Shaping a minibinder against the G domain of mouse GIMAP8

The site on the AIG1-type G domain of mouse GTPase IMAP family member 8 posed a problem of mixed chemistry. Its loops offered phenylalanine, proline and valine side chains for burial, but these lay among polar and charged groups that are costly to strip of water without supplying a partner.

The target sequence was: MPELRVLLMGKRGVGKSAAGNSILGKQVFKTQFSEKQRVTKAFASHSRVWQGKKVLIIDSPEISSWKLDESAVKNHTFPGPHAFLLVTPLGSSLKSDDDVFSIIKRIFGEKFTKFTIVLFTRKEDFEDQALDKVIKENDALYNLTQKFGERYAIFNYRASVEEEQSQVGKLLSQIEKMVQCHSNKPCVIRE

The starting minibinder, 86 residues long, was: SEEEELEEEQNAEARRLLAEIEELASQIEADYGEGAEARINRVKRLFARLYYLEVMSDENEQEMLRLEERFKRIIKKYEELKAAQQ

Structure prediction before any mutation:
């Protein structure tokens, strides 16, 4: 069964693990509600079957602690991720995690941006048509989407079961389409 | 033809890379101790080079996929052993 590897990127507290759980349709990554317990800050991965593919979601340690062994990133994504998913909350600003992008760029080269989709998250009901307006009216969000080729999606944390299934299906289809543009090859490490 | 010569050159390169990957994989499986990390890092670079090739025969592609699955198991075992030392 062909494997589709997705590396989650994002700062602490942005809902990265919750997005991973939503994509997988199960509660396997630790979320914000587990903060009381000191958790091992290691890579975790879990998979599901979707349209005849093994979708492997790789959740990295929190980005602010990416004093990461580059070998660990390479090992856990071997032979390379097919997609990077940058999870960022809508309406939050703003300090882009330049350190994380620098690390990813050092490992995979500038090309990683061509394999990246921005996943905006929100906690409250928000009309989907307002997303494009919010992005266009916010220079930081606009620049972020331009950096990644205007490939973005949105997850609503308060989605109904049916809405959640729909937004996940749309995201996975968007990832598959992007990956097909790369002939289904992963983003391999830089020479 | 020039196209046929390029394809043969790239398939010869693929065969060479695959042979080196297999040899390194066997060496790592025989000894996960000192030196394994360097060999693992080299295999990762060799796979990256395979993915840069534009042309690959069905035979070479099937071998690459088989070695890729074998190497995923090698990496998993190496990471488990590394974690047990901590």
């Amino acid at each position: 069964m062909p494997e589709l590897r997705v590396l989650l990127m994002g700062k602490r507290g942005v809902g990265k693990s919750a997005a991973g759980n939503s994509i997988l349709g199960k509660q396997v990554f630790k979320t914000q509600f587990s903060e009381k317990q000191r958790v091992t800050k290691a890579f975790a991965s879990h998979s599901r079957v979707w349209q005849g593919k093994k979708v492997l979601i790789i959740d990295s340690p929190e980005i602010s602690s990416w004093k990461l062994d580059e070998s660990a990133v390479k090992n856990h994504t071997f032979p390379g991720p097919h997609a990077f998913l940058l999870v960022t909350p809508l309406g939050s600003s703003l300090k882009s995690d330049d350190d994380v992008f620098s690390i990813i760029k050092r490992i995979f080269g500038e090309k990683f941006t061509k394999f990246t989709i921005v996943l905006f998250t929100r906690k409250e009901d928000f009309e989907d048509q307002a997303l494009d307006k919010v992005i266009k009216e916010n220079d930081a969000l606009y620049n972020l989407t331009q950096k990644f080729g205007e490939r973005y999606a949105i997850f609503n944390y308060r989605a109904s079961v049916e809405e959640e299934q729909s937004q996940v299906g749309k995201l996975l289809s968007q990832i598959e389409k992007m990956v097909q543009c790369h002939s289904n090859k992963p983003c391999v490490i830089r020479e | 033809s020039e196209e046929e010569e390029l394809e043969e050159e790239q398939n010869a390169e693929a065969r060479r890379l695959l042979a080196e990957i297999e040899e390194l994989a066997s060496q790592i499986e025989a000894d996960y101790g000192e030196g394994a990390e360097a060999r693992i890092n080299r295999v990762k670079r060799l796979f990256a080079r395979l993915y840069y090739l534009e042309v690959m025969s069905d035979e070479n592609e099937q071998e690459m996929l088989r070695l890729e699955e074998r190497f995923k198991r090698i990496i998993k075992k190496y990471e488990e052993l590394k974690a047990a030392q901590q």

All structures and outcomes here were computed, with each design judged at its predicted interface, and none was measured. The binder met the target with helices 2 and 3. Each trial altered the baseline, meaning the best design so far, and its changes were carried forward only where stated.

1. The predicted binding call for R45I+A48S+E68V was essentially no change. On binder helix 2, Ile45 packed against target Ile189 and Glu191, where arginine had only grazed Ile189, and Ser48 added a hydrogen bond to that isoleucine's backbone. On helix 3, Val68 kept target Pro79 but lost Phe78. New contacts did not add up to a better design.

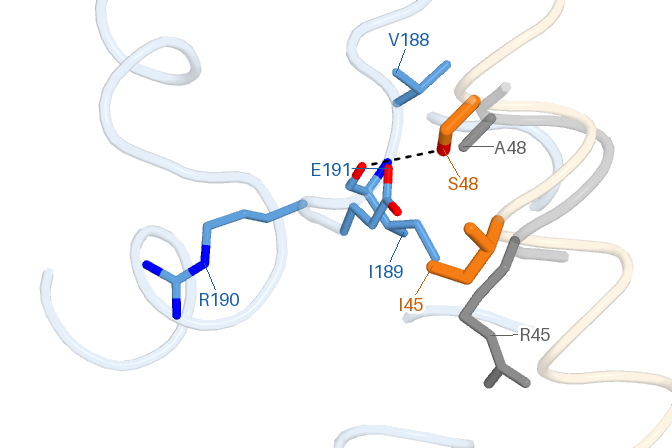
R45I and A48S, with old side chains gray, new ones orange, and target Val188, Ile189, Arg190 and Glu191 blue. Each close-up shows one of several predicted models, with close polar atoms joined by dashes; the text counts only contacts that most of the models share.

2. With Y51F+L53E+E68Q, predicted binding suffered. Binder Tyr51 had rested against target Pro79, Lys185, Pro186 and Val188. Phenylalanine kept the prolines and made a backbone hydrogen bond to Lys185, but lost Val188, as did binder Ala48 and Tyr52. Gln68 gave up target Phe78, while loop position 53 stayed marginal. Uncovering nonpolar surface may explain the decline.

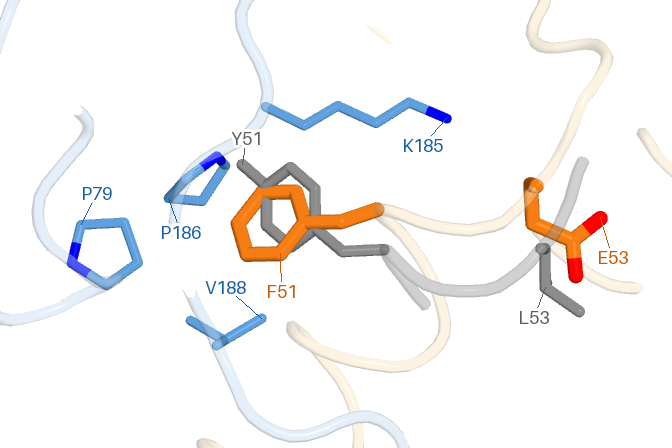
Y51F and L53E beside target Pro79, Lys185, Pro186 and Val188.

3. In modelled binding, the E9R+E59P+K82R variant was improved, and it became the baseline. Binder positions 9, in helix 1, and 59, in helix 3, had no stable target contact before or after. Arg82 lost the salt bridge that lysine had made with target Asp69, while binder Leu53 gained a backbone hydrogen bond to target Lys185. These contacts did not clearly explain the gain.

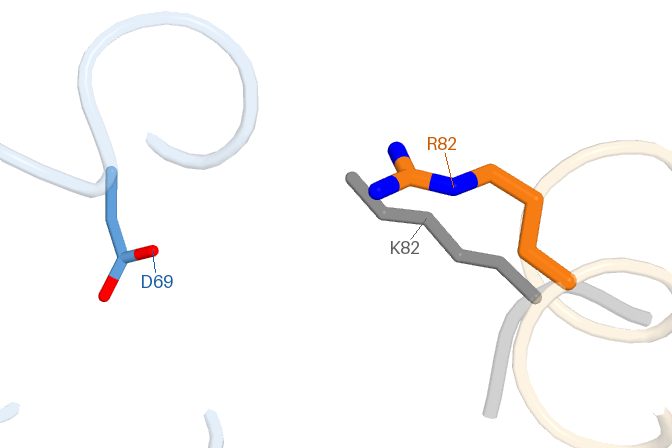
K82R shown with target Asp69.

4. In silico, the affinity of F47R+K72T+I75L declined sharply relative to the baseline. All three original side chains had touched target Phe78, and binder Lys72 had also paired with target Glu3. The variant could not be placed reliably. Putting a charged arginine into the nonpolar surround of that ring was a plausible, but not isolated, cause.

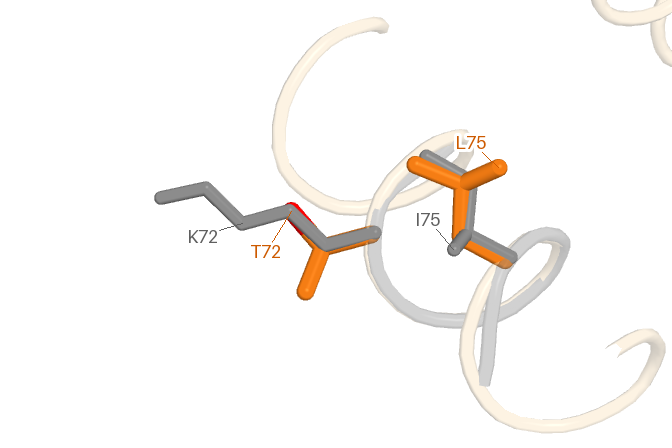
A close view of K72T and I75L on the binder.

5. Set against the baseline, N41Y+R45V+A48Y was predicted to bind far more weakly. Binder positions 41 and 45 had made little or no contact, whereas Ala48 had sat against target Val188. No dependable complex emerged, perhaps because tyrosine could not fit where a methyl group had sufficed.

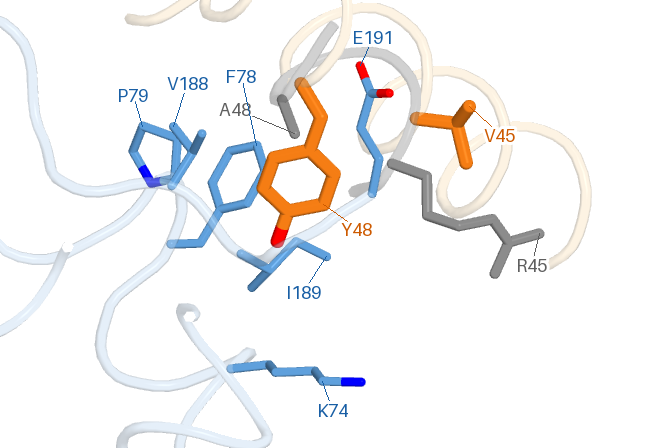
A48Y and R45V with target Phe78, Pro79, Val188 and Ile189.

6. In K44D+A48F+R49N, the binder's computed hold on the target was much weaker. Binder Lys44 had lain along target Lys74 and Phe78 and hydrogen-bonded to Asn75, while binder Arg49 had been peripheral. The binding geometry became uncertain. Aspartate's short reach and opposite charge, or bulk again at 48, could have been responsible.

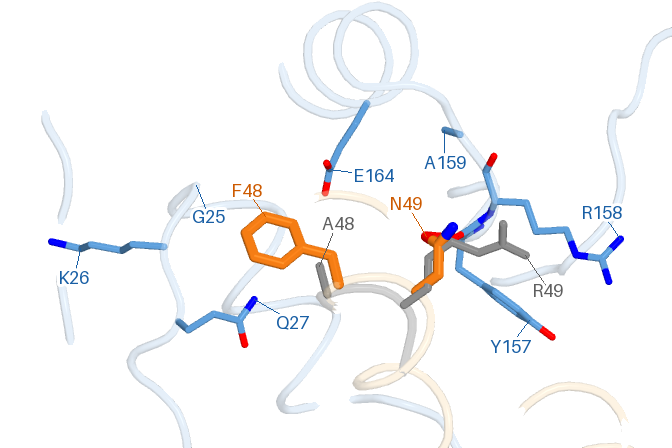
A48F and R49N, with the earlier binder superimposed, near target Lys26, Gln27, Tyr157 and Arg158.

7. The predicted call for E68V+F71M+I75L was a loss. On helix 3, Met71 and Leu75 still met target Phe78, as their predecessors had, but binder positions 68 and 72 no longer did. Thinner packing around that ring, including a flexible methionine in place of an aromatic partner, was a likely reason.

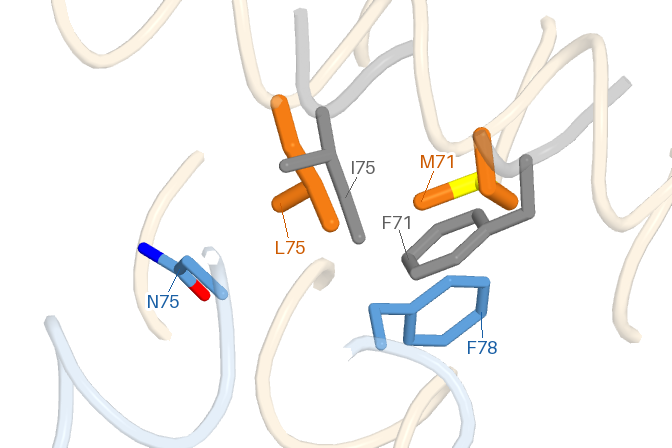
I75L and F71M beside target Asn75 and Phe78.

8. With K44W+Y51A+F71H, modelled binding suffered badly. Alanine removed the ring that had spanned target Pro79, Lys185, Pro186 and Val188, while two of the binder's partners for target Phe78 became bulkier at 44 and more polar at 71. No trustworthy arrangement was found, and any of the three changes could have contributed.

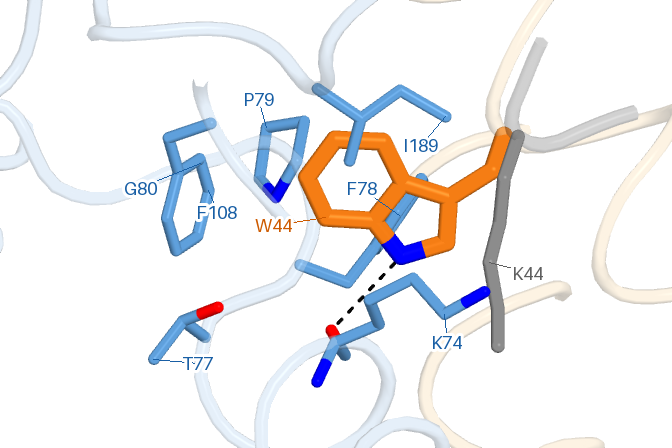
K44W with target Lys74, Phe78, Phe108 and Ile189.

9. As for predicted binding, R49N+E68F+I75S was severely impaired. Binder Ile75 had covered target Asn75 and Phe78, and binder Glu68 had touched target Phe78 and Pro79. The new contacts could not be established, but a small polar serine at 75 or a large ring at 68 may have spoiled the fit.

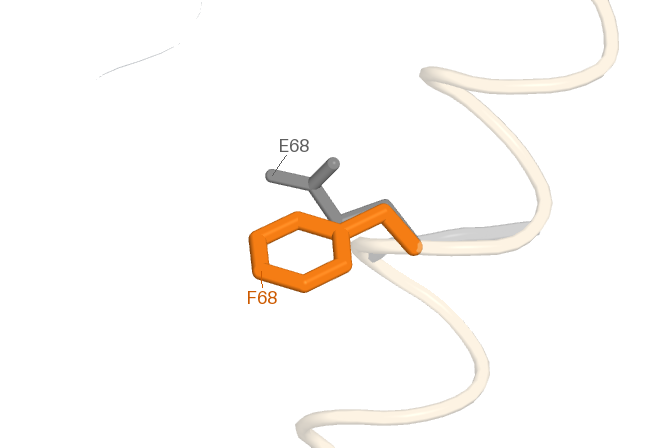
A close view of E68F on the binder.

10. In silico, the affinity of K44H+L65E+E68V improved over the baseline, which this variant replaced. His44 preserved lysine's packing against target Lys74 and Phe78 and its hydrogen bond to Asn75. Binder position 65 remained out of contact, and Val68 touched only target Pro79. Histidine may have done lysine's job with less flexibility and less charge beside target Lys74, although its effect was not isolated.

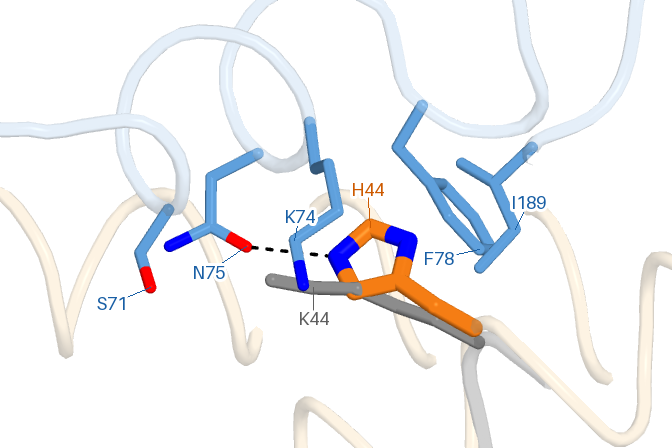
K44H among target Ser71, Lys74, Asn75, Phe78 and Ile189.

11. Compared with this baseline, F71M+I75Q+E79M was expected to bind far more weakly. Met71 and Gln75 retained their positions' contacts, but Met79 met target Ala72 instead of hydrogen-bonding to Asn75 as glutamate had. Binder Tyr52 also lost target Lys111 and Val188. Polarity seemed misplaced, with an amide against target Phe78 and a nonpolar chain replacing a hydrogen-bond acceptor.

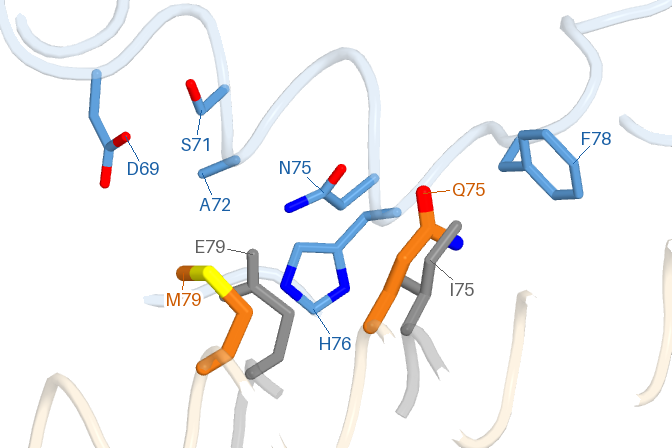
E79M and I75Q with target Ala72, Asn75, His76 and Phe78.

12. In K72R+E79M+R82K, the binder's predicted hold was slightly weaker. Arg72, like lysine, paired with target Glu3 while lying near the like charge of target Arg5. Met79 traded the bond to target Asn75 for packing against His76, and Lys82 lacked the bridge to target Asp69 that Arg82 made in this baseline. Those lost polar links may account for the small cost.

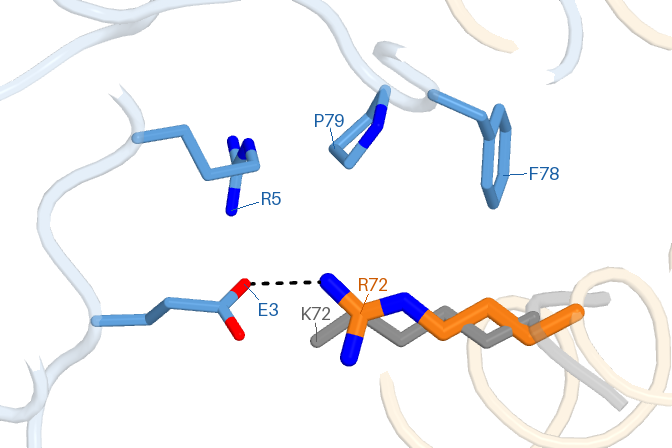
K72R beside target Glu3, Arg5, Phe78 and Pro79.

13. The computed call for H44Q+Y52A+V68W was a large loss. Gln44 reproduced histidine's contacts, but Ala52 surrendered tyrosine's hydrogen bond to target Lys111 and its packing against Val188. Trp68 spread over target Glu3, Phe78 and Pro79, and binder Lys72 lost its salt bridge. The contacts thus pointed more toward positions 52 and 68 than toward 44.

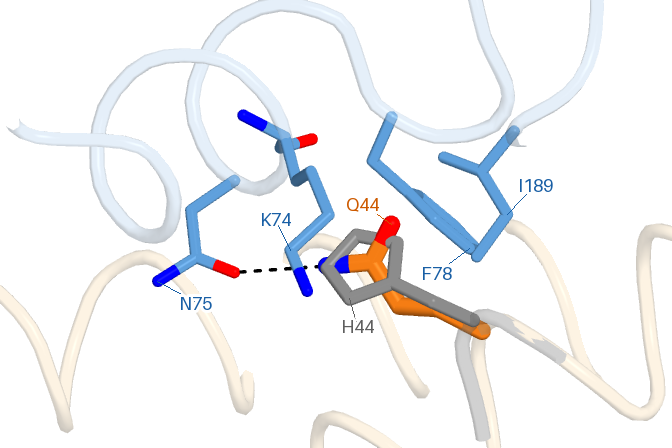
H44Q with target Lys74, Asn75, Phe78 and Ile189.

14. With A25L+H44F+I75L, predicted binding suffered greatly. Position 25, in binder helix 1, stayed off the interface, and Leu75 kept isoleucine's partners. Phe44 packed against target Lys74, Phe78 and Ile189 but could not hydrogen-bond to Asn75, and binder Tyr52 lost its bond to target Lys111. This suggested that a ring alone was insufficient at 44.

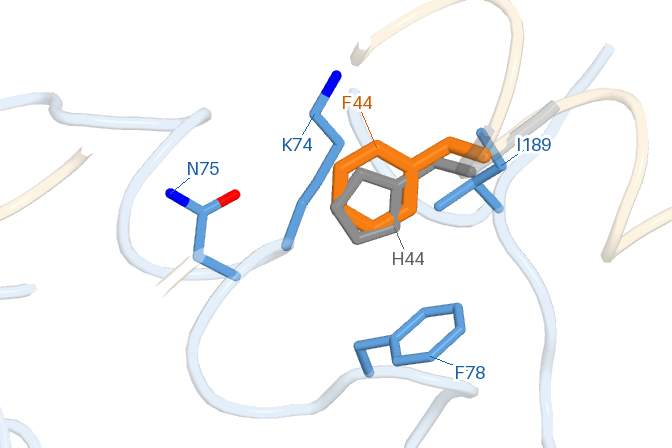
H44F with target Lys74, Asn75, Phe78 and Ile189.

15. In modelled binding, I75L+R82K was slightly improved, and it became the baseline. Leu75 still covered target Asn75 and Phe78, Lys82 kept the bridge to target Asp69, and binder Val68 shifted from target Pro79 to Phe78. Subtle repacking may have helped. The result also suggested that the losses in trials 4, 7 and 14 owed more to the changes accompanying I75L.

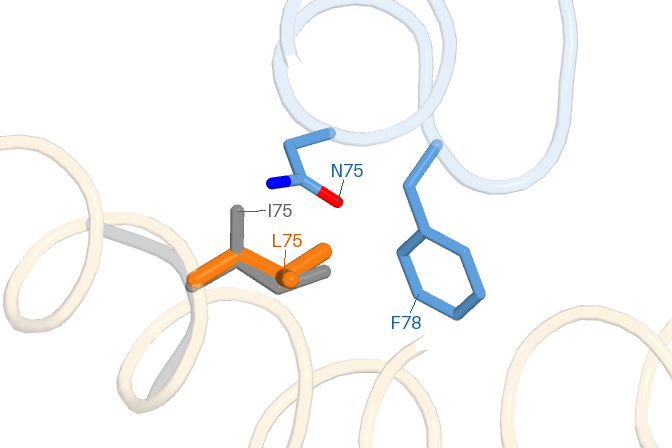
I75L beside target Asn75 and Phe78.

16. In silico, the affinity of A48F+Y51D+L75T fell far below that of the baseline. Binder Ala48 and Tyr51 had shared target Val188, and Leu75 had flanked target Phe78. No reliable docking resulted, consistent with crowding at 48, a charge facing the target's prolines at 51, or reduced nonpolar cover at 75.

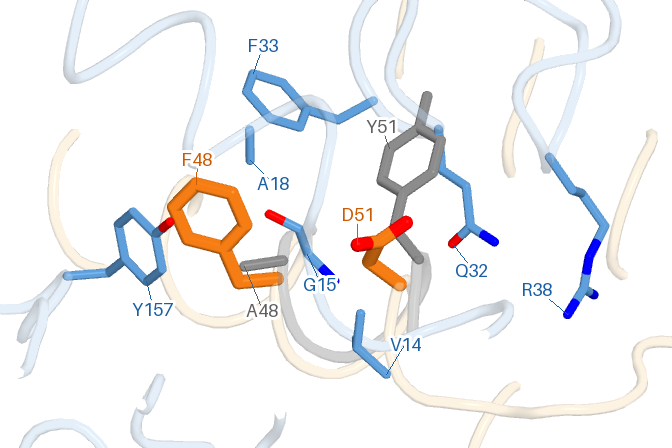
Y51D and A48F, with the earlier binder superimposed, near target Val14, Phe33, Arg38 and Tyr157.

17. Against the baseline, H44V+F47I+V68A was predicted to bind far more weakly. All three binder positions had touched target Phe78, and each became smaller. The variant's placement was uncertain, but it probably enclosed that ring less well, and valine could not supply histidine's hydrogen bond to target Asn75.

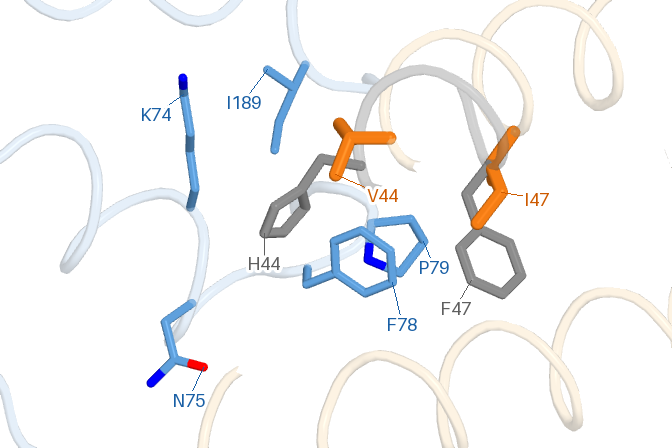
H44V and F47I with target Lys74, Asn75, Phe78 and Pro79.

The best design came from trial 15 and was predicted to bind far better than the start. It carried E9R+K44H+E59P+L65E+E68V+I75L, with position 82 returned to lysine.

Its sequence was: SEEEELEERQNAEARRLLAEIEELASQIEADYGEGAEARINRVHRLFARLYYLEVMSDPNEQEMERLVERFKRILKKYEELKAAQQ

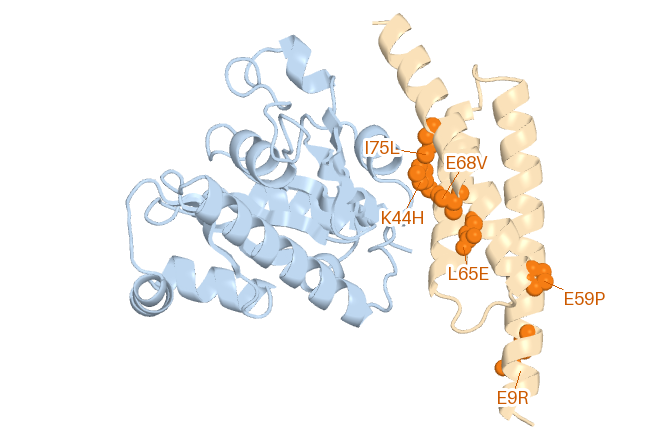
The final complex, with the target pale blue, the binder pale orange, and side chains that differ from the start as orange spheres.

The predictions favored a binder that surrounded target Phe78 with aromatic rings at 47 and 71, leucine or isoleucine at 75, and a modest side chain such as valine at 68. Position 44 was best served by a residue, histidine here, that could both pack and hydrogen-bond to target Asn75. A second patch placed the binder's small Ala48 and broad Tyr51 and Tyr52 over target Val188, with Tyr51 also covering the nearby prolines. At the rim, binder Lys72, Glu79 and Lys82 supplied polar partners for target Glu3, Asn75 and Asp69, respectively.

The predictions disfavored variants with large rings at 48 or 68, truncated tyrosines, polar replacements at 47, 71 or 75, or a missing hydrogen bond to target Asn75. Because every trial combined changes, these preferences remained inferences about individual positions.